Student: What is the target, and where does the binder sit?

Tutor: It is a DUF3846 domain-containing protein from Bacillota, possibly just one domain of it. The binder, a nanobody, sits against a strand and neighbouring loops that mix acidic and hydrophobic side chains. Every structure and verdict on binding here is a prediction from a modelled interface, not a measurement.

Student: These are the sequences, numbered sequentially rather than by an antibody scheme.

Target: MNVNEIREMYPEGTQIVLTEMRGENQMPYGLKGTVKFVDDAGQIHMKWENGSSLALNINEDTFEKVEAPQKISVILVEPGRYPKLIEIEDTLEAMQSLVEGDIEEYMPFDDEVAIICNEEGKMRGLPLNRAVYVDNKEMVDIIAGKFFICYAPIESEKFLSIPKELARKYEEKFKYPERFSQTIDGIEAKPYKPVSKDMER

Starting nanobody: QVKLEESGGGLVQAGGSLRLSCAASGRTDSLYIMGWFRQTPGKERELVAAIILQTDVIHYADSVKGRFTISRDNAKSTVYLQMNSLKPEDTAVYYCAAKNKKTRKFYWGPGTQVTVSS

The predicted pose of the binder on its target:
């Protein structure tokens, strides 16, 4: 592998986890670092988390790239707020943090979009957020707590970024926050326009 | 975990019909999606049909719309694939697949061979 190929493979900012650097007692298995540059001799200059500046030699040292987490675009829907297109890391931890608990997937629509919500949201007494309607008239559920909407093709083992056309559709569908009240016929959901100082679109 | 068992595969002439069944057992109460994929040698598995168990929303691959029908037994964790107007191009191993609502990873059955002769 020539120097140009090494530079292409290890650009500045590449995250590295060390497996072995022989003869270097201060360089343990699992040490993390970031690539600074590749020199003309093919040595990979590093900023290690232990403060070391020892370079990697691709022919002598054992190490692995850590790929940066990919981000996906999702629609965040919060009680009392307009929906908001945001980017999150494509990790279980980021999704759990967003809904403040273990996640649950819900796909009530003909489109291949999923609502990702708190698995225990109603049980934990989270605030009621939005009613879910199918066929524009039948309320089939009420979501408690924060949720987000993502693209979720059936054949994919991953949640994906919501395409712009679907994002517009579902931002409009969930545009207004709702107040919930008990009636003789069940729970009623009434949309309302929140105060603009709490609003972002 | 969840175990899936397919049945109903076999040899059939073009224009004929077969009905596949898939029974799920184990921790089936968290299952969210069940469906059918198929695979020919040297190609990736492809979706054939799926049903969202909570809502009964159904998805078909374009290549099977109007010919195949997915259905389920509400009293059991069982899904069916009625395959009509079979073509030689439908020859594949058919896999039952399921997902729970906490992850998008599939549980898979062992597969059943469907062979359509001309």
């Amino acid at each position: 592998m020539n120097v140009n190929e090494i530079r292409e493979m290890y650009p500045e900012g590449t995250q590295i986890v060390l497996t072995e650097m022989r003869g270097e007692n201060q360089m343990p298995y699992g040490l993390k670092g970031t690539v600074k540059f590749v020199d003309d001799a093919g040595q990979i200059h590093m900023k290690w988390e232990n403060g070391s500046s020892l370079a990697l030699n691709i022919n002598e040292d054992t190490f692995e790239k850590v790929e940066a987490p990919q981000k996906i675009s999702v629609i965040l829907v919060e009680p009392g707020r307009y929906p908001k297109l945001i980017e999150i890391e494509d990790t279980l931890e980021a999704m759990q943090s967003l809904v403040e608990g273990d996640i649950e997937e819900y796909m009530p629509f003909d489109d291949e979009v999923a609502i990702i919500c708190n698995e225990e949201g109603k049980m934990r007494g989270l605030p009621l957020n939005r009613a879910v309607y199918v066929d524009n008239k039948e309320m089939v559920d009420i979501i408690a707590g924060k949720f987000f909407i993502c693209y979720a093709p059936i054949e994919s083992e991953k949640f994906l970024s919501i395409p712009k056309e679907l994002a517009r559709k579902y931002e409009e569908k969930f545009k207004y926050p709702e107040r919930f009240s008990q009636t003789i016929d069940g729970i009623e959901a009434k949309p309302y326009k929140p105060v603009s100082k709490d609003m972002e679109r | 975990q969840v175990k899936l068992e397919e049945s109903g595969g076999g040899l059939v002439q073009a224009g004929g019909s077969l009905r596949l069944s898939c029974a799920a057992s184990g921790r089936t109460d968290s299952l969210y999606i069940m469906g059918w994929f198929r695979q020919t040698p040297g190609k990736e598995r492809e979706l054939v049909a799926a049903i969202i168990l909570q809502t009964d929303v159904i998805h078909y691959a374009d290549s099977v719309k109007g010919r195949f029908t997915i259905s389920r037994d509400n009293a059991k964790s069982t899904v069916y694939l009625q395959m009509n107007s079979l073509k030689p191009e439908d020859t594949a191993v058919y896999y039952c697949a399921a997902k729970n609502k906490k992850t998008r990873k599939f549980y898979w059955g062992p597969g059943t061979q469907v062979t359509v002769s001309s």

What does Y32L in CDR1 do?

Tutor: It ranks better than the start and becomes the current lead. The binder's Tyr32 lies against target Glu105, Tyr106 and Met107 and hydrogen-bonds to the Met107 backbone, whereas leucine keeps only the Glu105 contact. Nearby, binder Ile52 settles onto Met107. That repacking may help, but contacts are also lost elsewhere, so the cause is uncertain.

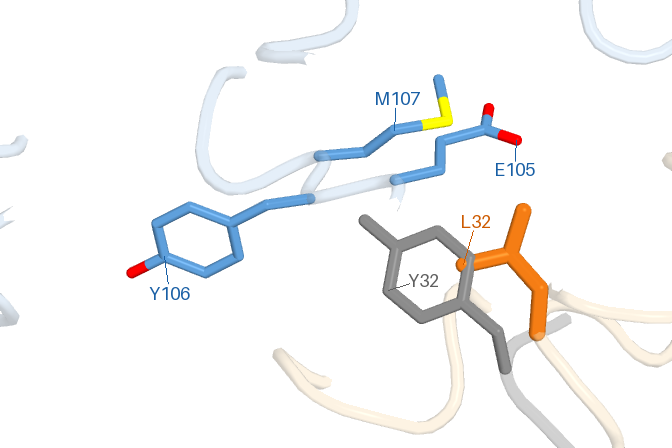
Y32L beside target Glu105, Tyr106 and Met107, with the old side chain gray, the new one orange and target residues blue. Throughout, dashed lines are the polar contacts of just the one model drawn; the text follows the consensus of the predictions, so the two can differ.

Student: What about I58T in CDR2?

Tutor: It is predicted to be neutral, so the lead stands. Neither isoleucine nor threonine makes steady contact with the target here, which probably explains why added polarity matters little.

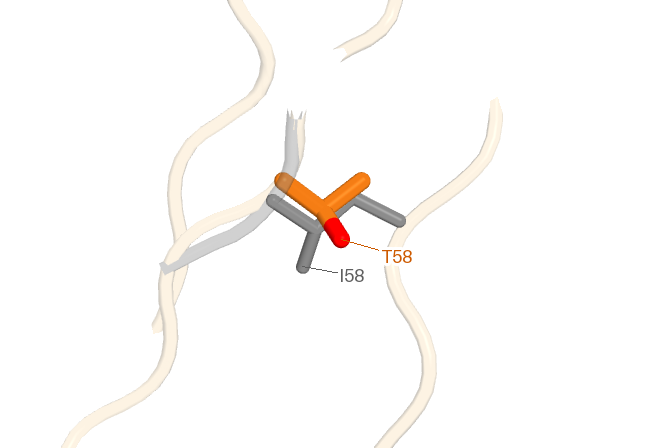
I58T, with no target residue close enough to be drawn.

Student: And I52V, in the same loop?

Tutor: This candidate ranks level with the current lead and is not kept. Valine is a carbon shorter but still rests on target Met107, so a small branched hydrophobic side chain seems sufficient.

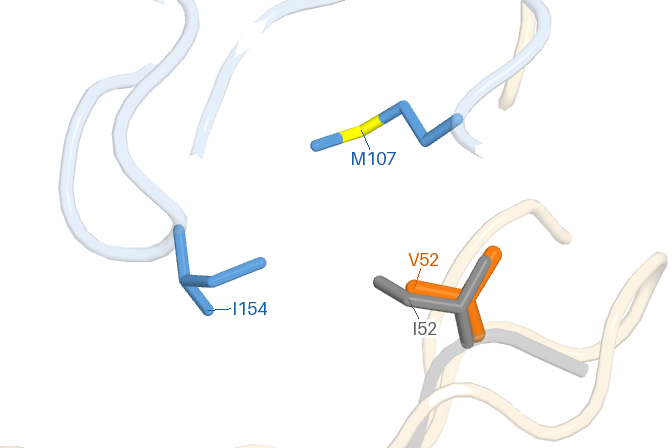
I52V with target Met107 and Ile154.

Student: How does T103L in CDR3 fare?

Tutor: It scores about the same, and threonine stays. The binder's Thr103 only grazes target Glu157, and leucine finds no lasting partner. Binder Lys101 gains contact with target Glu104, without evident benefit.

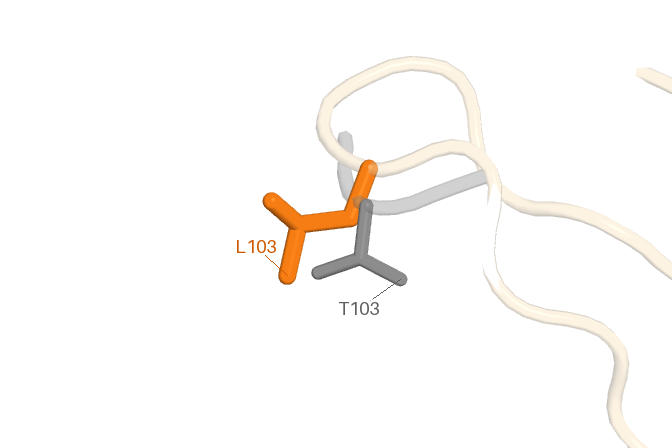
T103L, with no target residue near enough to show.

Student: What happens with T55W in CDR2?

Tutor: The substitution is predicted to be neutral and is set aside. Binder Thr55 touches target Pro108 and hydrogen-bonds to the Met107 backbone. Tryptophan loses that bond but keeps Pro108 and reaches target Val134 and Val140, while binder Gln54 picks up bonds to the target backbone. The gains and the loss may cancel.

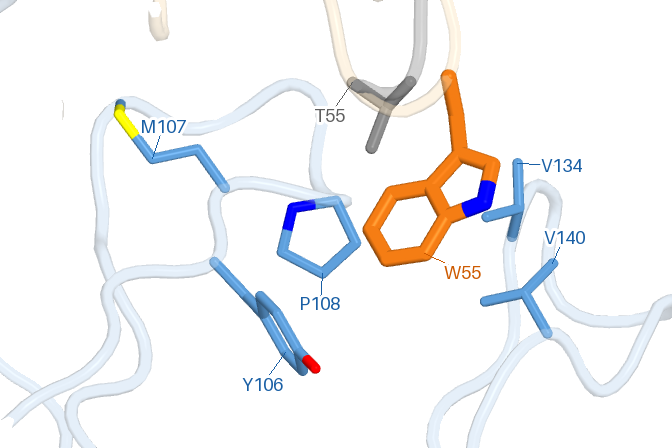
T55W with target Tyr106, Met107, Pro108, Val134 and Val140.

Student: What about R104Y in CDR3?

Tutor: It performs on a par with the lead in silico, so arginine stays. Binder Arg104 forms a salt bridge with target Glu105, hydrogen-bonds to the backbone of Ala152, Pro153 and Ser156, and lies against Phe159. Tyrosine gives up those polar links and rests on target Ile103 and Phe159. Binder Lys99 and Lys101 now pair with target Glu105 and Glu104, respectively, which may compensate.

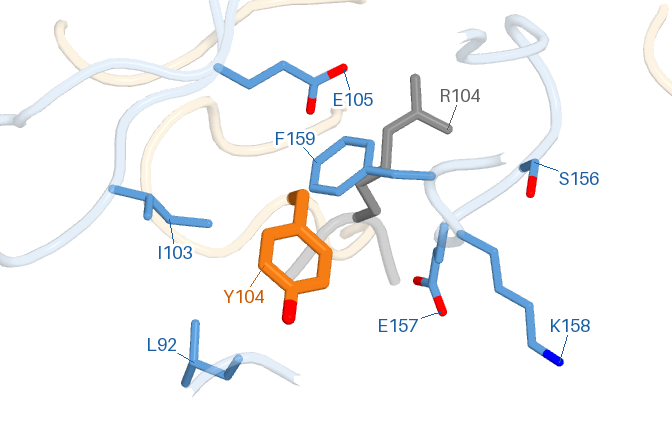
R104Y among target residues including Ile103, Glu105, Ser156 and Phe159.

Student: And R104D?

Tutor: It ranks far worse and is dropped. Aspartate merely brushes target Glu157, replacing neither arginine's bonds nor its packing. Binder Lys99 again pairs with Glu105, but loses its bonds to the target's Ile154 and Ser156 backbone, and binder Lys105 loses its salt bridge to Glu157. A short, negative side chain probably leaves this space unfilled while repelling the nearby glutamates.

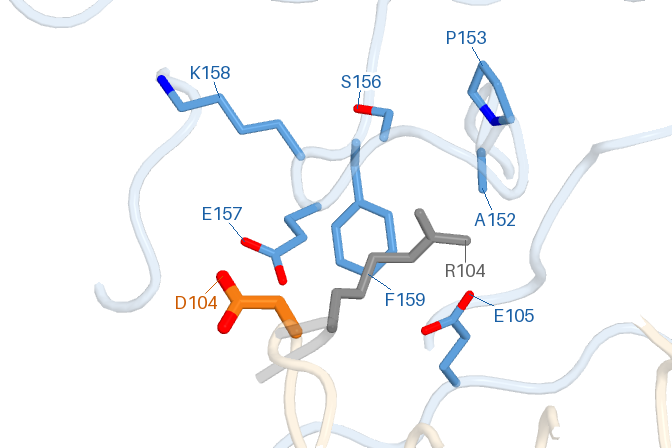
R104D with target residues including Glu105, Ser156, Glu157 and Phe159.

Student: How does K102I in that loop compare?

Tutor: By the model, it is about as likely to bind as the lead, which is unchanged. Binder Lys102 loses its salt bridge with target Glu119, and isoleucine hardly reaches target Ile103. That bridge appears dispensable, as charge pairs exposed to water often are.

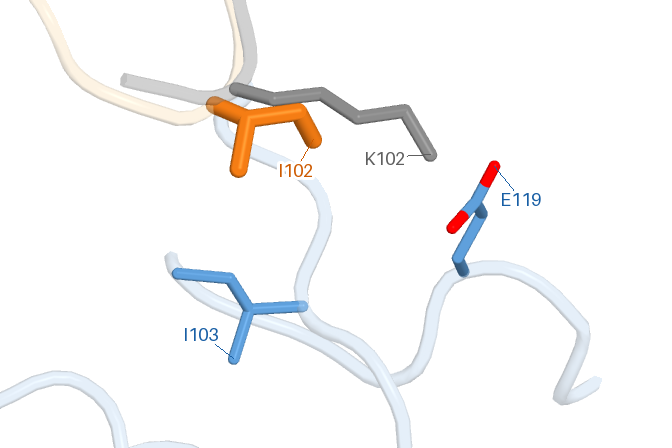
K102I with target Ile103 and Glu119.

Student: What does R104W do?

Tutor: It ranks alongside the lead and is not adopted. In place of arginine's polar network, tryptophan lies against target Leu92, Ile103, Glu105 and Phe159, and binder Lys99 takes over the salt bridge to Glu105. Together with tyrosine, this suggests that a large aromatic can substitute for the positive charge by covering hydrophobic surface.

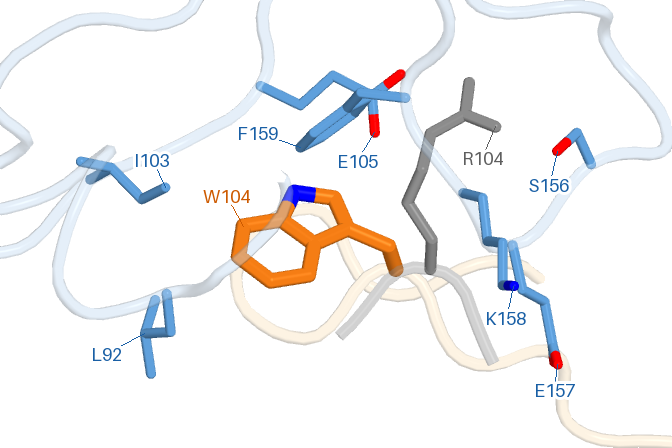
R104W with target residues including Leu92, Ile103, Glu105 and Phe159.

Student: And L32W, back in CDR1?

Tutor: The predicted effect is neutral, so leucine remains. Tryptophan extends from target Glu105 to Tyr106 and Met107, while binder Arg104 loses some of its contacts. Since this larger ring matches leucine, size alone cannot explain why tyrosine ranks lower.

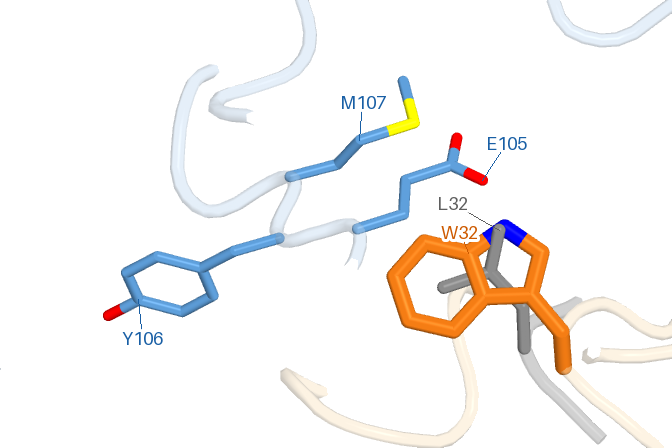
L32W with target Glu105, Tyr106 and Met107.

Student: What about A50I in CDR2?

Tutor: It scores below the lead and is discarded. Binder Ala50 only skims target Ile154, whereas isoleucine presses against it. The added contact does not explain the drop, though crowding is plausible, because binder Ile33, Leu47 and His59 already gather around Ile154 in the starting design.

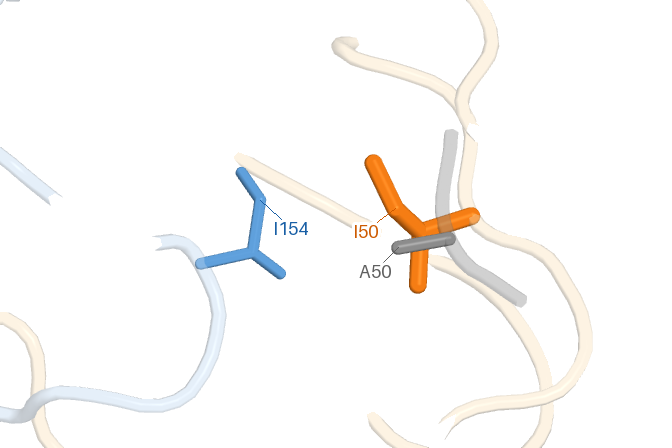
A50I with target Ile154.

Student: How does I52F fare?

Tutor: It underperforms the lead in silico, so isoleucine stays. Phenylalanine keeps the contact with target Met107 and also reaches Ile154, which binder Ala50 now meets too. With valine tolerated, the likely reading is that the ring is too bulky for this space.

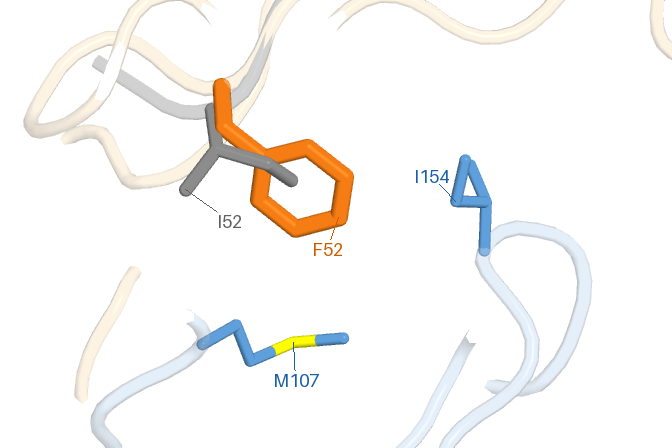
I52F with target Met107 and Ile154.

Student: And I58P?

Tutor: This candidate ranks better and becomes the current lead, carrying Y32L with it. Like isoleucine, proline has no steady target contact, but its binder neighbours gain some: Gln54 hydrogen-bonds to target Glu104, Val57 meets Pro108, and His59 meets Asp110. Binder Arg104 loses a few. Proline restricts the backbone as threonine cannot, so it may hold CDR2 in a favourable shape.

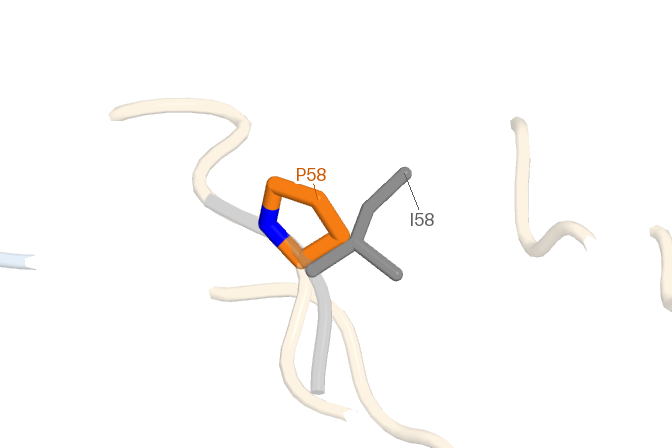
I58P, with no target residue within drawing range.

Student: What does I52R do?

Tutor: It is far less likely to bind, by the model, and is rejected. Arginine still touches target Met107 and stretches to Asp110, hydrogen-bonding to the backbone there and at Phe109. However, binder Gln54 loses its bond to target Glu104, and binder Thr55 loses Tyr106 and its bond to Met107. A long, charged side chain in this hydrophobic spot seems to unsettle the loop.

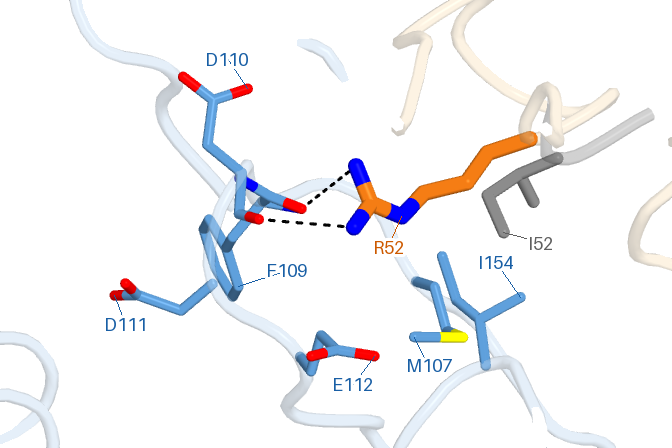
I52R with target residues including Met107, Phe109, Asp110 and Ile154.

Student: And T55S?

Tutor: It is predicted to be deleterious, so threonine stays. Serine keeps target Pro108 but loses Tyr106 and the bond to the Met107 backbone, and the contacts that binder Gln54, Val57 and His59 gained with proline disappear. Threonine's methyl group may help seat the loop. Tryptophan, tested on the earlier lead, also lacks the bond but offers extra packing that serine cannot.

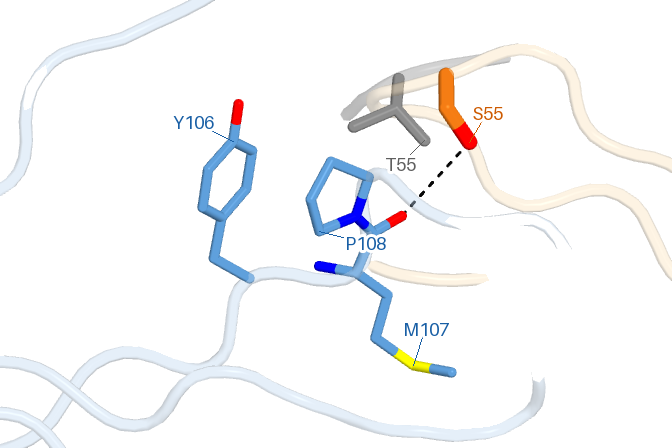
T55S with target Tyr106, Met107 and Pro108.

Student: Which design is best overall?

Tutor: The one with Y32L and I58P. It ranks far better than the start, and its predicted interface is confident.

Final nanobody: QVKLEESGGGLVQAGGSLRLSCAASGRTDSLLIMGWFRQTPGKERELVAAIILQTDVPHYADSVKGRFTISRDNAKSTVYLQMNSLKPEDTAVYYCAAKNKKTRKFYWGPGTQVTVSS

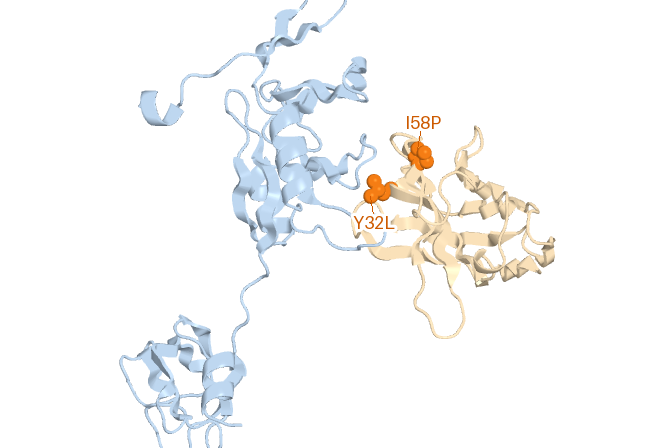
The final complex, with the target pale blue, the binder pale orange and the side chains that differ from the start as orange spheres.

Student: So what does this target want from a binder?

Tutor: The predictions favor covering both the target's Glu104 to Asp110 stretch and its Ile154 to Phe159 loop. Along the first, the binder does best with leucine or tryptophan at 32, a modest branched hydrophobic residue at 52, and threonine at 55, where tryptophan is tolerated. Proline at 58 appears to support the contacts of binder Gln54, Val57 and His59.

Against the second, binder position 104 suits a large side chain, either arginine pairing with Glu105 or an aromatic resting on Ile103 and Phe159. Binder Ile33 and Leu47 contact Ile154, Phe37 and Phe106 contact Glu155, Lys99 bonds to the loop's backbone, and Lys105 pairs with Glu157, though none of these is tested by substitution. Binder positions 102 and 103 look permissive.

The predictions disfavor aspartate at 104 and arginine at 52 most strongly, followed by added bulk at 50 or 52 and serine at 55. Extra contacts alone do not make a candidate rank better here.